# Designing a minibinder for a phage tail assembly chaperone

The target is phage tail assembly chaperone protein, E, or 41 or 14, from Hyphomicrobiales, possibly just one domain of it.

Target sequence: MTDTAIVAKLSRSYTVAGNEVDSISFRVPKLADLLDVERAAIVAGIQGSHGMTALMIAQLSDATMSEIGEFSMADYATCDRAISPFMKTAEGGGGG

Starting binder: SYRARLRVLLERLEALPEGGSIEDVIEILREFLRVRWRMLNGGEEDEEAEEEAEERIEYLVNVAQGLSAKTLKNVLRDQIQYLLNQ

All structures and binding effects here are computed predictions, and none is a laboratory measurement.

## 1. L29W, L60W and S68K

The binder's helical residues L29 and L60 rest against target V43 and I42 respectively, while its loop residue S68 hydrogen-bonds to target D36. Are L29W, L60W and S68K together likely to harm binding?

Yes, the predicted harm is large, and the variant cannot be placed reliably on the target. The tryptophans may be too bulky, or lysine may be a poor substitute for serine's short hydrogen-bonding side chain. We keep the starting design.

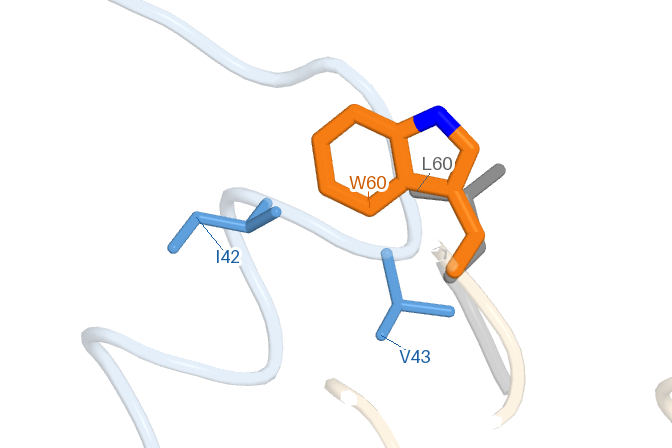
L60W near target I42 and V43, laid onto the earlier design's pose, with the old side chain gray, the new one orange and target residues blue. In every panel, a dashed line is a polar contact in that particular model; the text goes by what most predictions agree on, which may be fewer bonds.

## 2. L67F, S68L and D78S

In the binder's loop, L67 lies against target D36, R39 and A40, next to S68. On helix 4, binder D78 touches target M65 and hydrogen-bonds to its backbone. Are L67F, S68L and D78S good or bad for binding?

Very bad, by prediction, with no dependable pose. Leucine cannot replace serine's side-chain hydrogen bond, though the aromatic ring or the lost aspartate could equally be responsible. The starting design stays.

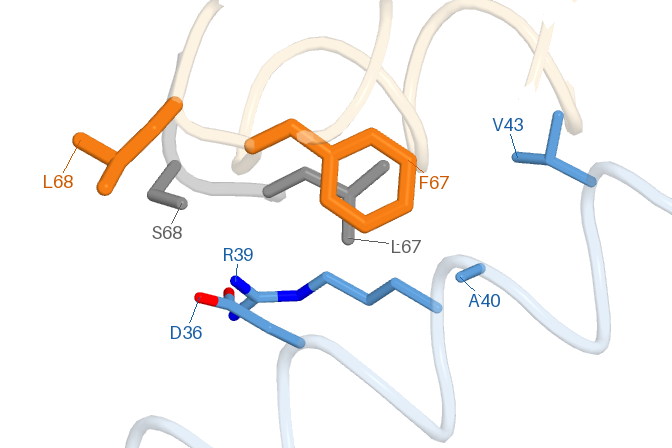
L67F and L68's replacement of serine (S68L), with target D36, R39, A40 and V43.

## 3. L67N

Now binder L67 changes alone, in its place against target D36, R39 and A40. In what direction, if any, would L67N move binding?

Upward, the prediction says. N67 hydrogen-bonds to both the side chain and backbone of target D36 and still touches R39. An amide can offer this charged patch polar partners that leucine cannot, which plausibly explains the gain. This variant becomes the running best.

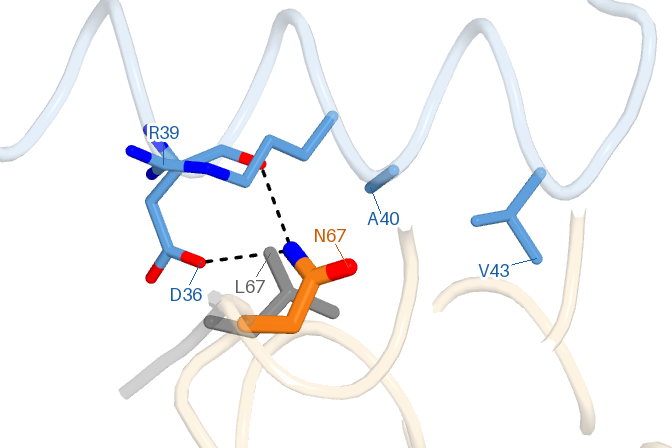
L67N with target D36, R39, A40 and V43.

## 4. L60V

Binder L60, on helix 3, touches target I42. Does L60V make the binder bind better?

No, predicted binding stays about the same. V60 meets target V43 instead, while binder V63 loses that contact. Elsewhere, binder L72 reaches target V43, V75 reaches A44, and D78 regains its hydrogen bond to the M65 backbone. The contacts seem to be reshuffled without net benefit, and L60 is retained.

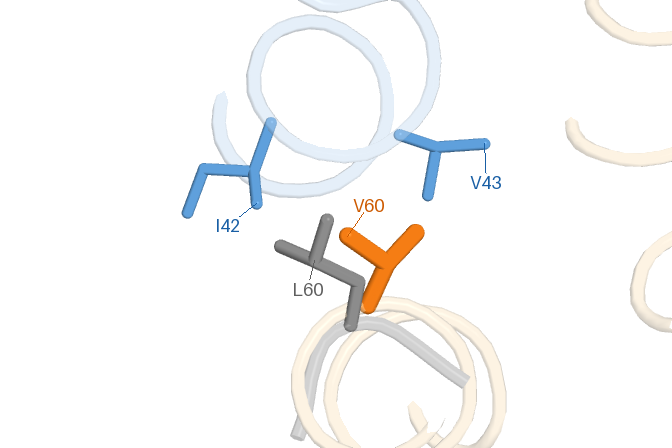
L60V with target I42 and V43.

## 5. N67W

The binder's loop residue N67 hydrogen-bonds to target D36 and leans on R39. Would binding be better or worse after N67W?

Much worse, apparently: the prediction finds no trustworthy arrangement for the pair. Leucine also lacks those hydrogen bonds and still docks, so the likelier trouble is fitting a large, rigid ring system here. N67 stays.

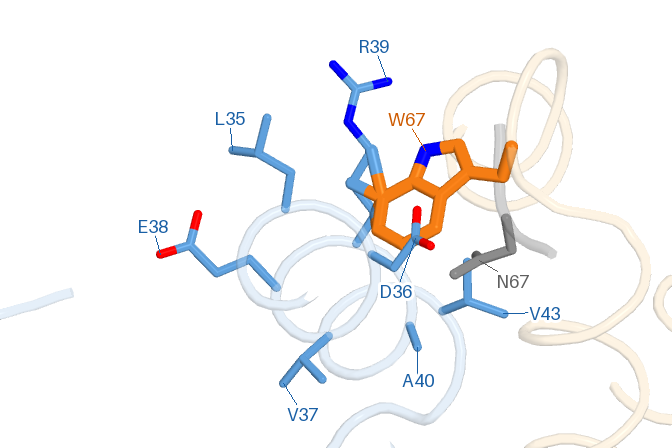
N67W with target residues including D36, R39, A40 and V43.

## 6. Q79H

Binder Q79, on helix 4, sits against target A44. Suppose Q79H were introduced. What would happen to binding?

It would probably weaken greatly, and the modelled pose becomes uncertain. Histidine's ring may not settle against the small alanine as flexible glutamine does. We keep Q79.

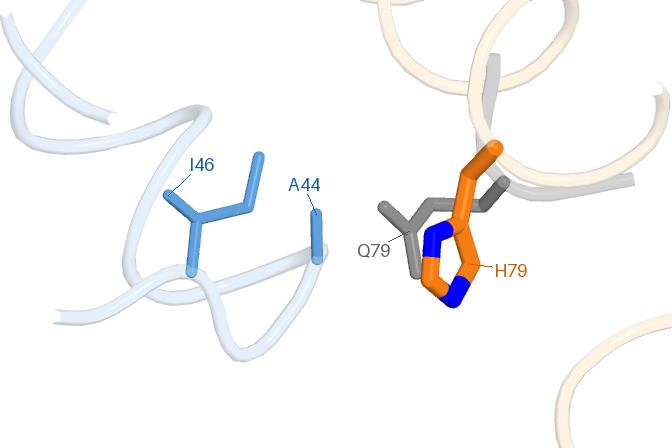
Q79H near target A44 and I46, laid onto the earlier design's pose.

## 7. L29M, A64N and D78E

Binder L29 contacts target V43, binder A64 on helix 3 only grazes it, and binder D78 rests on target M65. Are L29M, A64N and D78E likely to be harmful?

Yes, severely so in the prediction, which yields no reliable complex. Asparagine puts a larger, polar group beside a nonpolar valine, and the other mutations lengthen side chains already in contact. Any of them could disturb the fit, and none is kept.

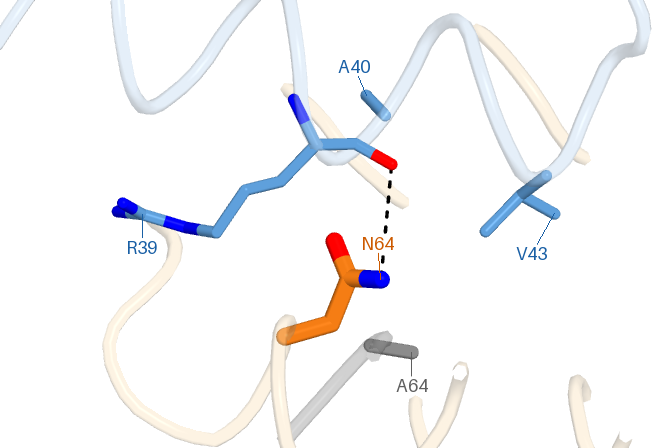
A64N with target R39, A40 and V43.

## 8. V63A

From helix 3, binder V63 touches target R39, I42 and V43. Is V63A good or bad for binding?

Bad, by a wide predicted margin, and the binder no longer docks convincingly. Removing valine's methyl branches probably leaves a hollow in the middle of the hydrophobic contact. V63 stays.

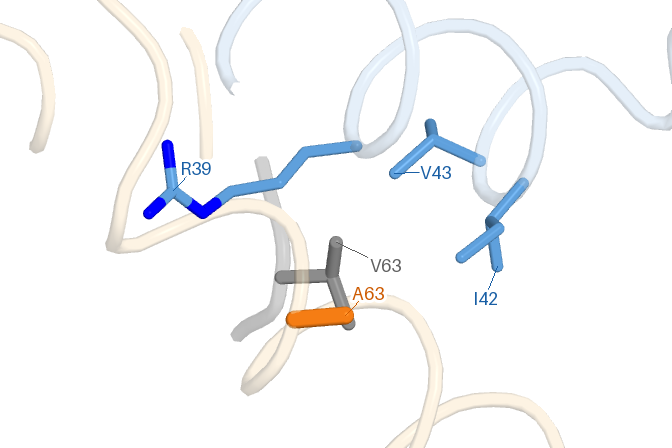
V63A with target R39, I42 and V43.

## 9. L72F

Binder L72, on helix 4, just brushes target V43. Which way, if at all, would L72F move binding?

Sharply downward, as computed, with no well-defined pose. A light contact need not mean spare room: phenylalanine may crowd the target or the binder's own helices. We keep the leucine.

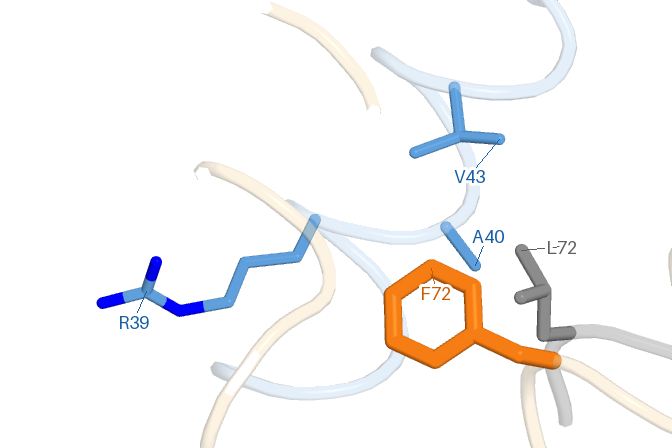
L72F with target R39, A40 and V43.

## 10. N67M

Back in the loop, binder N67 still hydrogen-bonds to target D36 and touches R39. Does N67M make the binder bind better?

Yes, predicted binding goes up. M67 gives up the hydrogen bonds and lies against target R39 and A40. Its flexible, unbranched chain may follow that surface more closely than leucine, without tryptophan's bulk. Polar and nonpolar residues have both improved on leucine, so fit seems to matter more here than polarity. This variant is the new running best.

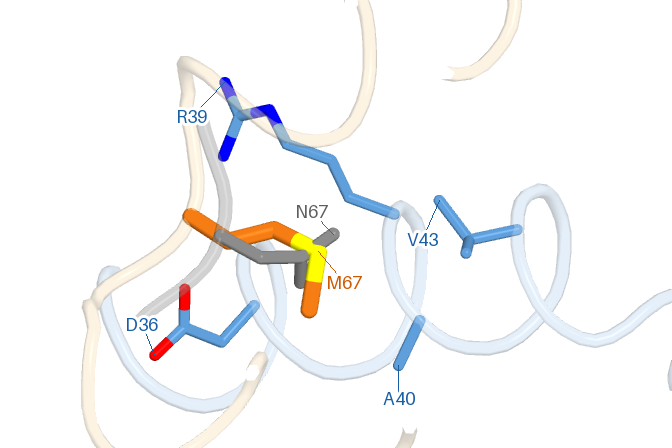
N67M with target D36, R39, A40 and V43.

## 11. R30K

Binder R30, on helix 2, has no lasting contact with the target. Would binding be better or worse after R30K?

Neither, it is predicted to be similar. K30 also stays clear of the target and preserves the positive charge, so presumably little changes. The running best keeps R30.

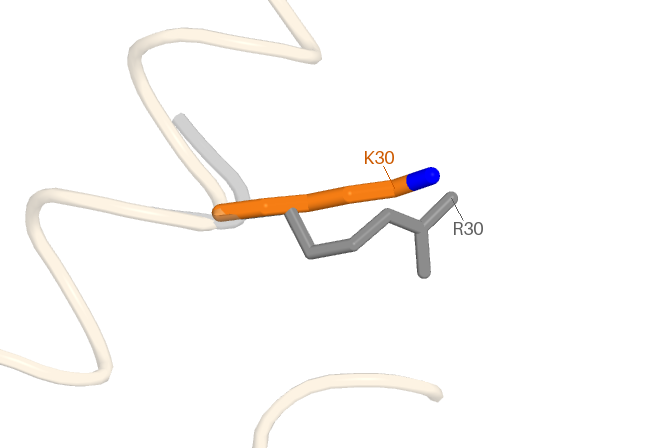
R30K, with no target residue close enough to draw.

## 12. Q81E

Binder Q81 is on helix 4 but makes no steady contact with the target. Suppose it became glutamate. What would happen to binding?

Probably little change at all. E81 does not engage the target either, and its added charge appears to be tolerated there. Q81E is not carried forward.

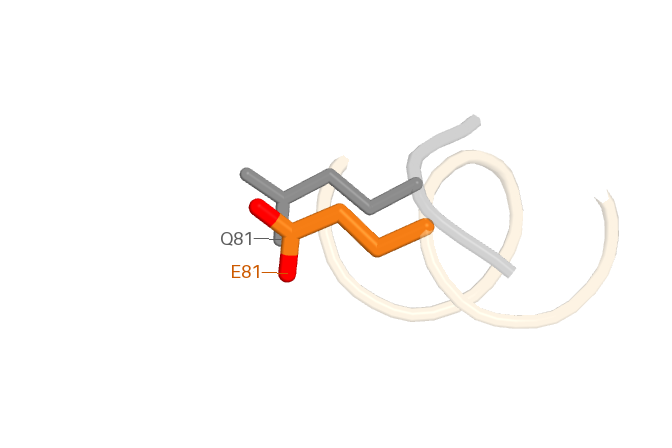
Q81E, with no target residue near enough to show.

## 13. L29I, D78G and Q79E

Binder L29 meets target V43, and Q79 meets A44. Binder D78 touches target M65 and, in the running best, hydrogen-bonds to its backbone. Are L29I, D78G and Q79E likely to hurt binding?

Yes, the predicted loss is large. I29 and E79 keep their partners, and binder R36 gains a hydrogen bond to the target's A44 backbone. But G78 only skims target T64, M65 and S66, and its hydrogen bond is gone. That loss, glycine's tendency to loosen helices, or the new charge beside A44 could each contribute. The running best is unchanged.

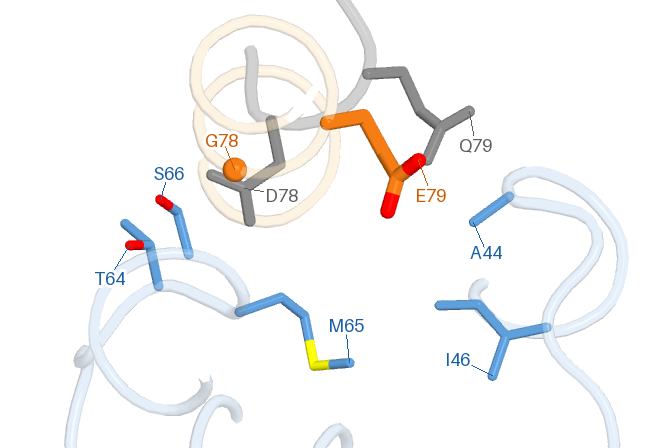
D78G and Q79E with target A44, I46, T64, M65 and S66.

## 14. E58A, G66E and V75T

On binder helix 3, E58 has no steady target contact and G66 grazes target D36 and R39. On helix 4, V75 rests on target A40. Are E58A, G66E and V75T good or bad for binding?

Good, according to the prediction. A58 remains out of contact, E66 lies against target R39, and T75 keeps the contact with A40. Binder R36 also hydrogen-bonds to the backbone of target V43 and A44. Glutamate may complement the arginine's positive charge, and threonine preserves valine's shape, but no mutation can be credited alone. All three enter the running best.

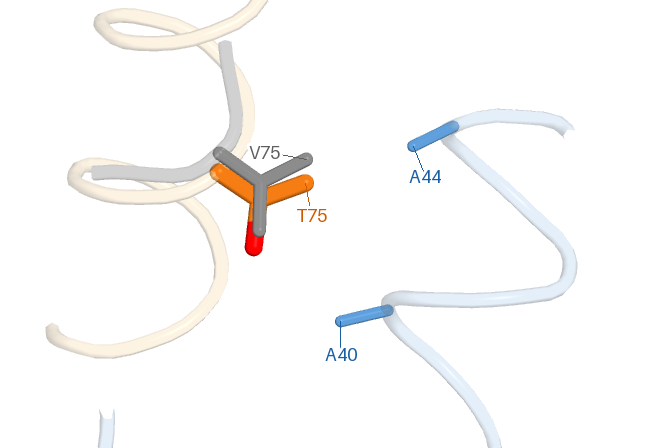
V75T with target A40 and A44.

## 15. S21P

Binder S21 sits in a loop, without a steady target contact. In what direction, if any, would S21P move binding?

Far downward, in the prediction, and the pose becomes unreliable. Interface contacts do not explain this. Proline restricts the backbone and may upset the binder's fold. S21 stays.

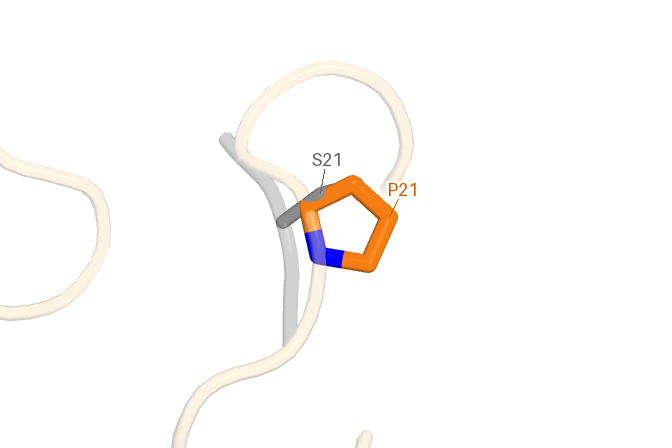
S21P, laid onto the earlier design's pose, with no target residue close enough to draw.

## 16. E55K

Binder E55, on helix 3, makes no lasting contact with the target. Does E55K improve binding?

No, it is predicted to bind much worse, with no clear placement on the target. No lost contact accounts for that, though reversing the charge might disturb interactions within the binder. We keep E55.

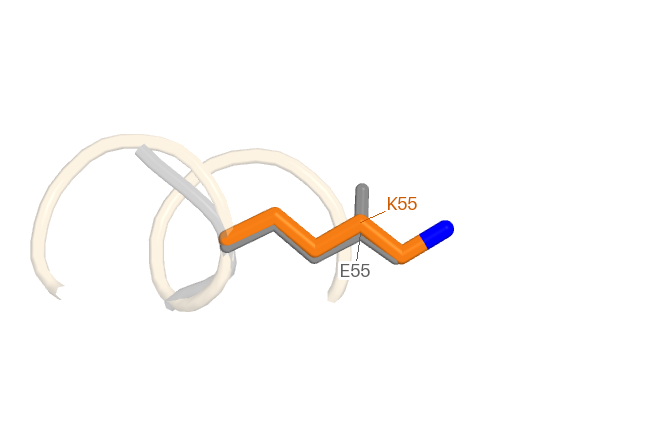
E55K, laid onto the earlier design's pose, with no target residue near enough to show.

## 17. K73R

Binder K73, on helix 4, has no persistent target contact. Would binding be better or worse after K73R?

Far worse, the prediction suggests, and the docking is uncertain. The charge is preserved, and the contacts offer no explanation. K73 is retained.

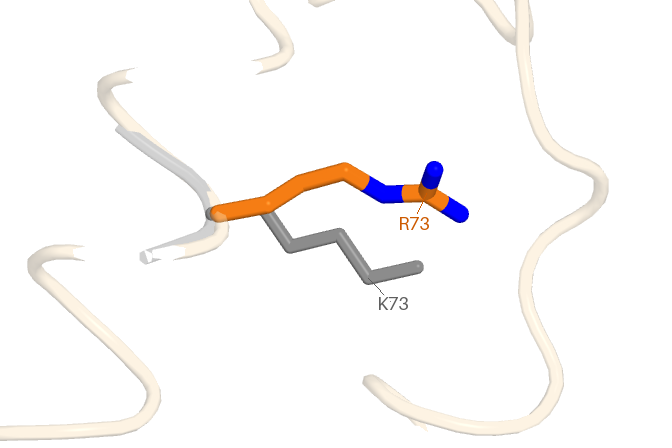
K73R, laid onto the earlier design's pose, with no target residue within drawing range.

## What this target wants from a binder

The best design overall is variant 14, carrying E58A, G66E, L67M and V75T. It has a confidently modelled interface and is predicted to bind far better than the start.

Final binder: SYRARLRVLLERLEALPEGGSIEDVIEILREFLRVRWRMLNGGEEDEEAEEEAEERIAYLVNVAQEMSAKTLKNTLRDQIQYLLNQ

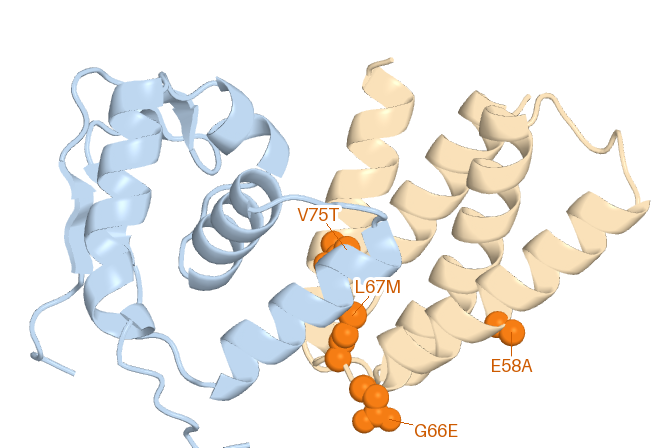
The whole final complex, with the target pale blue, the binder pale orange and side chains that differ from the start as orange spheres.

The predictions favor a close hydrophobic fit over target I42 and V43, supplied by binder L29, Y59, L60 and V63. Position 63 appears to need more than alanine, while position 60 tolerates valine. Against target R39 and A40, they favor flexible methionine at binder position 67, with asparagine the runner-up. Binder E66 beside R39 and T75 on A40 are supported only as part of a combined change.

Polar residues complete the modelled interface. Binder S68 and T71 hydrogen-bond to target D36, T71 also to target Q59, and binder R36 to the backbone of target V43 and A44. Binder D78 rests on target M65, and Q79 on A44. Every variant that replaces S68 or D78 fares poorly, though always alongside other mutations.

The predictions disfavor tryptophan at binder position 67, phenylalanine at 72 and histidine at 79, all of which bring rings to the interface. They also disfavor S21P, E55K and K73R, so a position without target contacts is not necessarily free to change.